I'll start with the target and how the starting design sits on it. The target is a thioredoxin-dependent peroxiredoxin from leotiomyceta, possibly just one domain of it. Peroxiredoxins are enzymes that break down peroxides.

Target sequence: MSLSEELSKVYDIFHTTAPPALTVPVRDATSSIKAAFDPSKAIQPGHQFPSFSLDDANHHTVTSESLLSKGPLLITFYRGSWCPFCNLTLRAYQQHLQAFRKRGVQFVAITPELPDTSISSVEKQELEYPVLSDVGCKLARQLGIVWAQPDTMRPIFDHLGVDWDKDYGNGASERLEVPIPATILVGKDSVVMETFIEANYHERLDPEIALSWLDKHQL

The binder is a 63-residue helical minibinder.

Starting design: MLSEKERLRLESIAFARRILREGRSSRDDLQMTRLILKWAEDGLATEEQYRNQVKFLREVRAR

Everything below is computed: a structure prediction model's interface score, not a lab assay, decided whether each change counted as helpful or harmful, and the contacts come from predicted structures too. Whether any of these designs really binds is unknown.

In the starting model, the binder laid its helices 2 and 3, and the loop between them, over a mostly nonpolar patch of the target. Binder Trp39 sat at the center, packed against target Phe14, Thr17, Ala18, Pro19, Leu22 and His159, with a hydrogen bond to His159. Binder Leu44 and Ala45, in the loop, rested on target Pro19. From helix 3, the side chains of binder Gln49, Asn52 and Gln53 hydrogen-bonded to the target's backbone at Ala18, Thr16 and Thr17, while Phe56 covered target Ile13. At the edge, binder Asp28 formed a salt bridge with target Arg91.

Each variant below was built on the best design so far, which I'll call the template. At first, that is the starting design.

### D42I

This change was on helix 2 of the binder, where Asp42 only grazed target His159. Isoleucine swapped a negative charge for a greasy, branched side chain. The variant was expected to hurt, so the template stayed as it was. Ile42 did pack against His159, more closely than Asp42 had, so extra contact alone was not enough. A likely reason is that a charged or polar side chain suits this spot beside a histidine better than a purely nonpolar one.

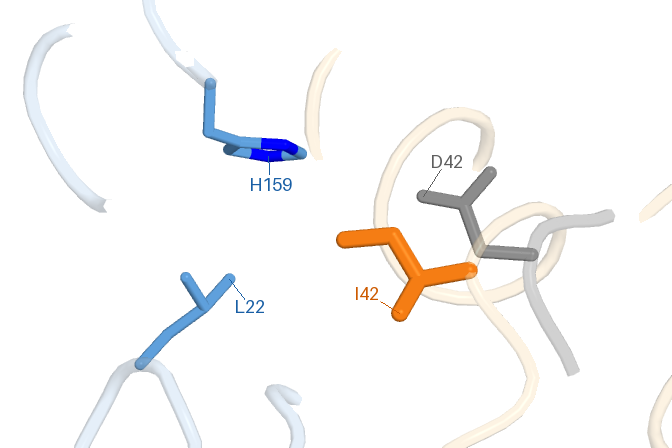
Close-up of D42I near target Leu22 and His159, with the old side chain in gray, the new one in orange and the target's residues in blue. Only one of the repeated predictions is pictured each time, with dashes for its possible hydrogen bonds; the description keeps to bonds found in a majority of the models.

### I36L

Also on helix 2, Ile36 had a light touch on target Thr17. Leucine is the same size and just as nonpolar, but branches differently. Even this mild change was expected to hurt, and the template was kept. Leu36 packed more fully on Thr17, but binder Trp39 lost its hydrogen bond to target His159, and binder Asp42 picked one up instead. The disturbance around Trp39 may be part of the cause, though the contacts don't settle it.

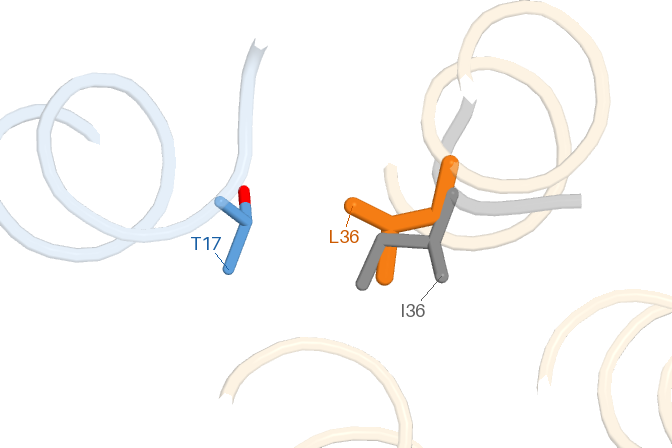
Close-up of I36L beside target Thr17.

### F56L

Phe56, on helix 3, packed its aromatic ring on target Ile13. Leucine kept the position nonpolar but removed the ring. The model expected this to hurt, and the template did not change. Leu56 still packed on Ile13, so the contact survived in a reduced form. The probable explanation is that leucine offers less surface than a flat aromatic ring.

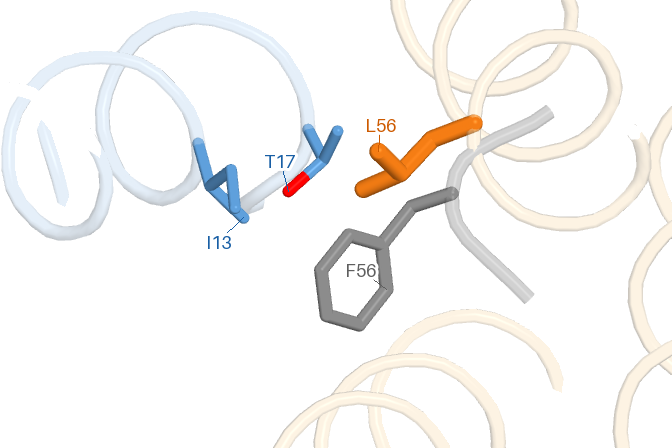
Close-up of F56L with target Ile13 and Thr17.

### D28N

Asp28, on helix 2, had mixed surroundings: a salt bridge with target Arg91, but also target Glu6 close by with the same negative charge. Asparagine is nearly the same shape without the charge. The change was expected neither to help nor to hurt, so the template stood. Asn28 packed on target Leu88 instead. Elsewhere, binder Gln31 came to rest on target Pro84, and Asp42 gained a hydrogen bond to target His159. Losing the attraction to Arg91 and the repulsion from Glu6 together may roughly have cancelled out.

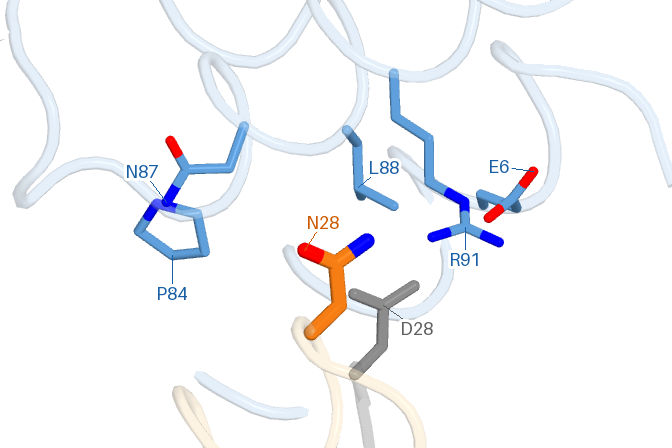
Close-up of D28N among target Glu6, Pro84, Asn87, Leu88 and Arg91.

### A45V

Ala45 sat in the loop between helices 2 and 3, its small side chain against target Pro19. Valine is also nonpolar, but bulkier. This variant was expected to hurt, and the template carried on without it. The whole binder was modelled in a different pose, with Val45 only lightly touching target Trp82 and Asn87. Perhaps the extra bulk did not fit against Pro19, but with the pose changed, that remains a guess.

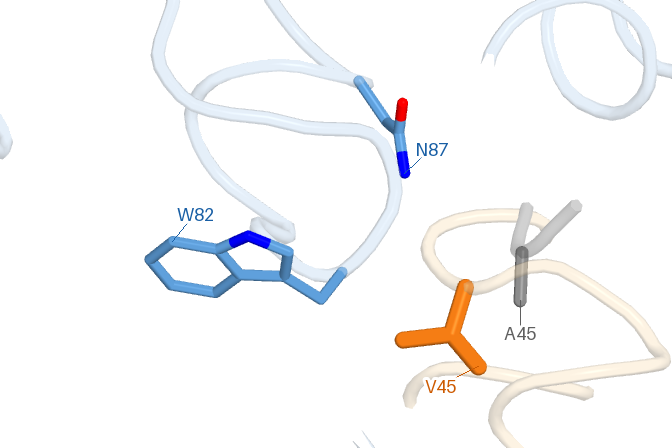
Close-up of A45V, with the old binder laid onto the new pose, near target Trp82 and Asn87.

### N52Y

Asn52, on helix 3, packed on target Thr16 and used its side chain to hydrogen-bond to that residue's backbone. Tyrosine is far larger, and its polar group sits at the end of a ring. The change was expected to hurt badly, and the template was retained. The model could no longer place the binder with confidence, so there are no new contacts to interpret. Tyrosine was probably too big for a spot where a small amide had fitted closely.

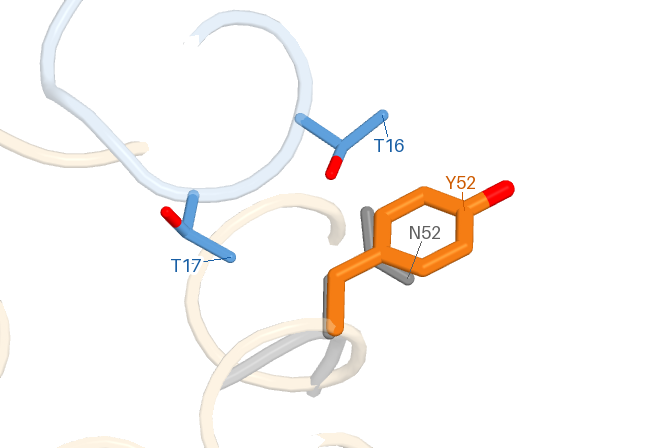
Close-up of N52Y near target Thr16 and Thr17.

### W39Y

Trp39 was the central residue of helix 2, touching target Phe14, Thr17, Ala18, Pro19, Leu22 and His159, with a hydrogen bond to His159. Tyrosine is smaller but still aromatic. Little difference was expected either way, and the template kept its tryptophan. Tyr39 packed on the same six target residues. It lost the hydrogen bond to His159, while binder Asp42 gained one. An aromatic ring seems to be what matters here, and tyrosine still supplied it.

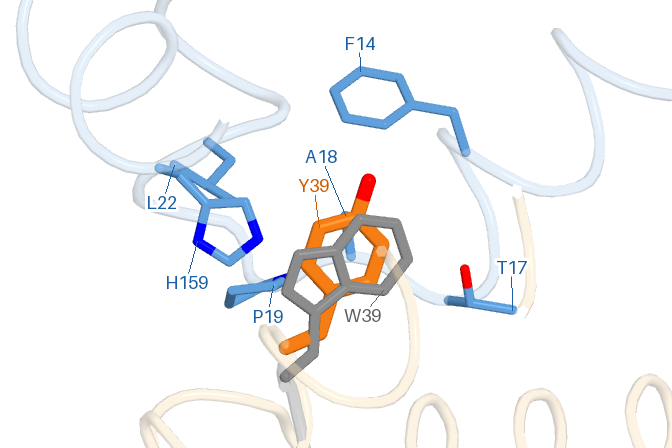
Close-up of W39Y surrounded by target Phe14, Thr17, Ala18, Pro19, Leu22 and His159.

### F56Y

This change returned to Phe56 and its packing on target Ile13. Tyrosine keeps the ring and adds a hydroxyl group. It was expected to help, so F56Y became part of the template. Tyr56 still packed on Ile13, with no new contact listed, so the contacts don't explain the gain. They do fit the idea that the ring is worth keeping, since leucine at this position was expected to hurt.

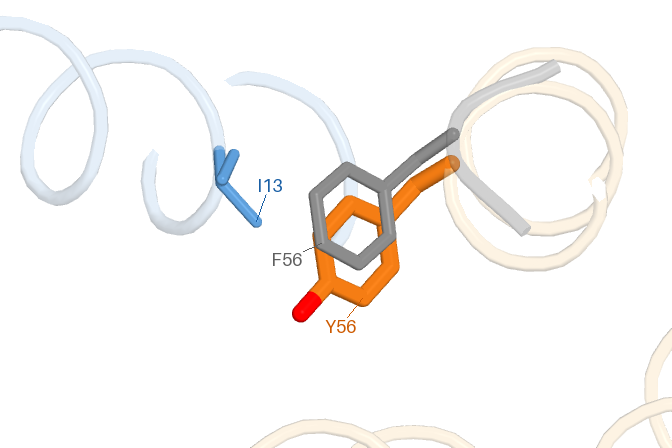
Close-up of F56Y against target Ile13.

### R63I

Arg63, the binder's last residue, lay near target Lys9, which carries the same positive charge. Isoleucine removed that charge and put a nonpolar side chain in its place. One might guess that less repulsion would pay off, yet the change was expected to hurt, and the template kept Arg63. Ile63 made no steady contact with the target. A greasy side chain left without a partner is a plausible problem, but the contacts don't prove it.

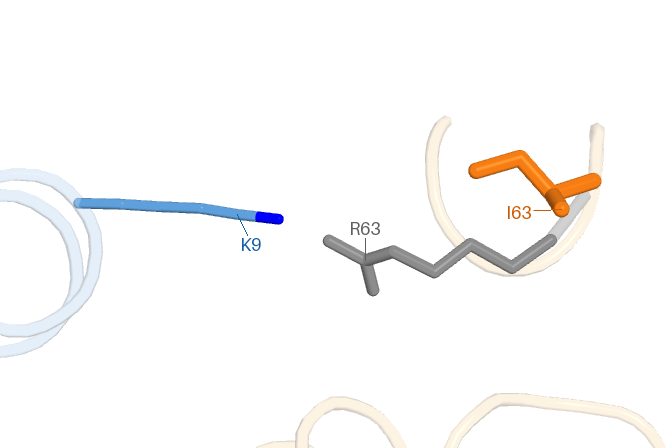
Close-up of R63I near target Lys9.

### K38F

Lys38, on helix 2, packed on target His159 next to the central Trp39. Phenylalanine replaced a long, charged chain with a nonpolar ring. The variant was expected to hurt badly, leaving the template as it was. Phe38 still packed on His159, so the contact list alone can't account for such a large drop. Loss of the positive charge is one possible reason.

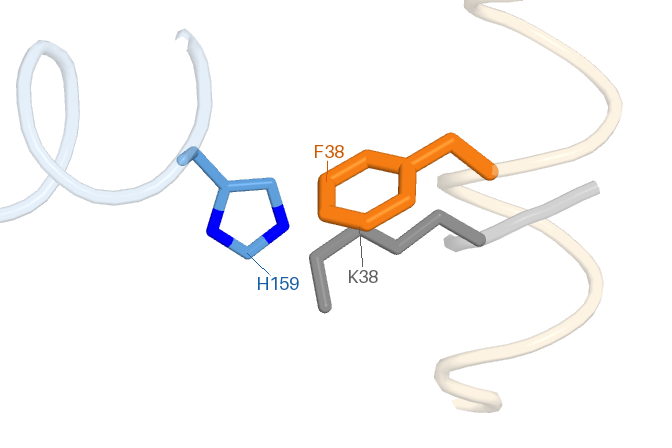
Close-up of K38F beside target His159.

### Q49N

In the current template, Gln49 on helix 3 packed on target Thr17 and Pro20, and its side chain hydrogen-bonded to the backbone of Ala18. Asparagine has the same amide on a shorter chain. This change was expected to help, and it joined F56Y in the template. The side chain of Asn49 hydrogen-bonded to the target's backbone at both Thr16 and Ala18 and still packed on Thr17, though it gave up Pro20. The additional hydrogen bond likely outweighed that lost packing.

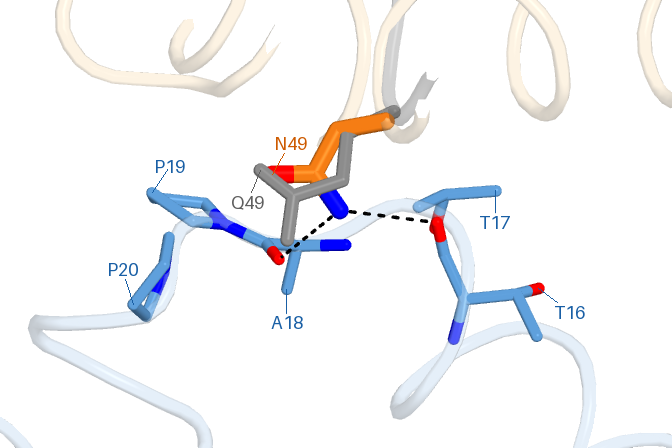
Close-up of Q49N with target Thr16, Thr17, Ala18, Pro19 and Pro20.

### K38Y

Here Lys38, still packed on target His159, was changed to tyrosine, which is aromatic like phenylalanine but has a polar end. It was expected to hurt badly, and the template held on to its lysine. No trustworthy placement of the binder came out of the model, so nothing can be said about new contacts. As with K38F, the missing positive charge is a reasonable suspect.

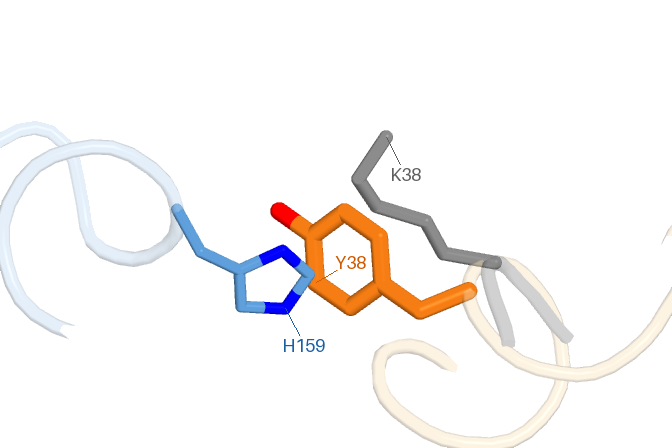
Close-up of K38Y, laid onto the earlier design's pose, near target His159.

### L44E

Leu44, in the loop, only brushed target Pro19 and Pro20 in this template. Glutamate put a negative charge where a nonpolar side chain had been. A large loss was expected, and the template was not altered. Once again the model gave no reliable pose. Placing a charge beside a largely nonpolar patch is the likely trouble.

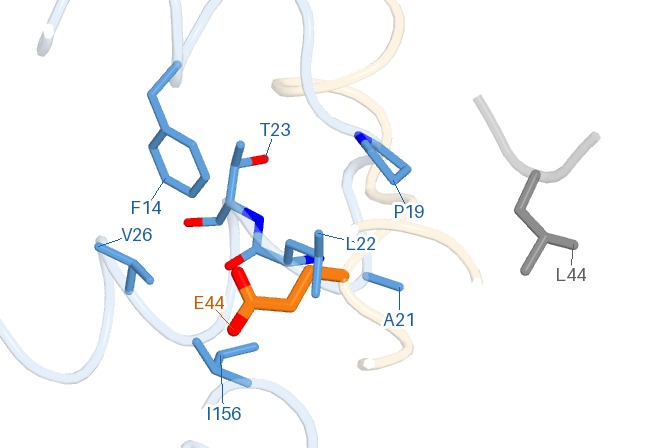
Close-up of L44E, laid onto the earlier design's pose, near target Phe14, Pro19, Ala21, Leu22, Thr23, Val26 and Ile156.

### K38R

Lys38 and its packing on target His159 came up again, this time with arginine, which is also long and positively charged. The result was expected to be about even, so the template stayed put. Arg38 packed on His159 and its side chain hydrogen-bonded to both the side chain and the backbone of that residue. Those extra bonds brought no expected gain, but keeping the charge may be why this change was tolerated.

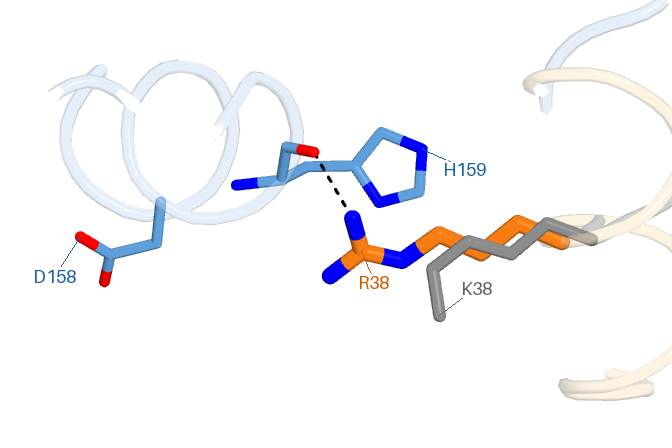
Close-up of K38R beside target Asp158 and His159.

### R18E

Arg18 was on helix 1, with no steady contact with the target. Glutamate reversed its charge. The change was expected to make no real difference, and the template went forward unchanged. Glu18 had no steady target contact either, which fits a position outside the interface.

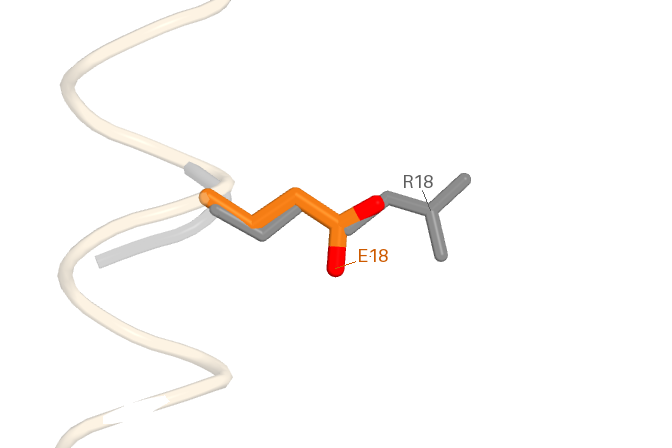
Close-up of R18E, where no target residue is close enough to be drawn.

### The best design

The best design was the starting one plus F56Y and Q49N. It was expected to be far better than the start, and its modelled interface was confident.

Final design: MLSEKERLRLESIAFARRILREGRSSRDDLQMTRLILKWAEDGLATEENYRNQVKYLREVRAR

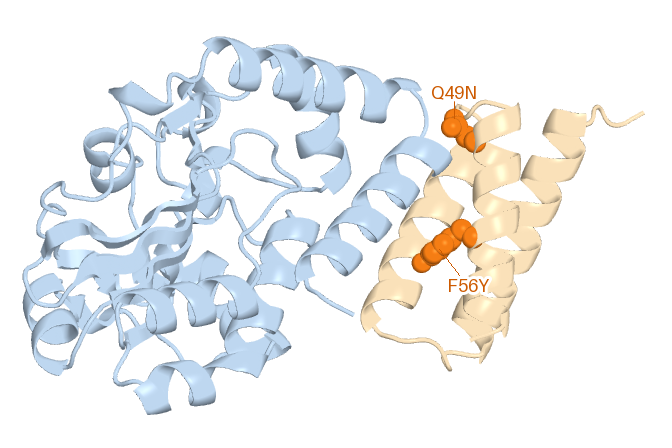
The whole final complex, with the target in pale blue, the binder in pale orange and the side chains that differ from the start as orange spheres.

### What this target wants from a binder

The predictions favor an aromatic side chain at binder position 39, the center of the interface, where it can cover target Phe14, Thr17, Ala18, Pro19, Leu22 and His159. Tryptophan and tyrosine came out about even. Position 56, over target Ile13, also favored a ring: tyrosine ranked above phenylalanine, and phenylalanine above leucine.

Along helix 3, the predictions favor short amides that reach the target's exposed backbone. Asparagine at 49 was preferred to glutamine, and asparagine at 52 was much preferred to tyrosine. Gln53 made a similar hydrogen bond at Thr17, but was never varied.

Position 38, beside target His159, favored a long, positively charged side chain. Lysine and arginine were equivalent, while both aromatic replacements were expected to hurt badly. The loop was best left small and nonpolar at 45 and nonpolar at 44, where a negative charge was expected to be very costly.

At the edges, be wary of adding greasy residues: isoleucine was expected to hurt at both 42 and 63. The salt bridge from position 28 to target Arg91 looked dispensable, as asparagine did equally well there. Position 36 preferred isoleucine to leucine for reasons that remain unclear. More broadly, added contact was a poor guide by itself, since several variants kept or gained packing and were still expected to be worse.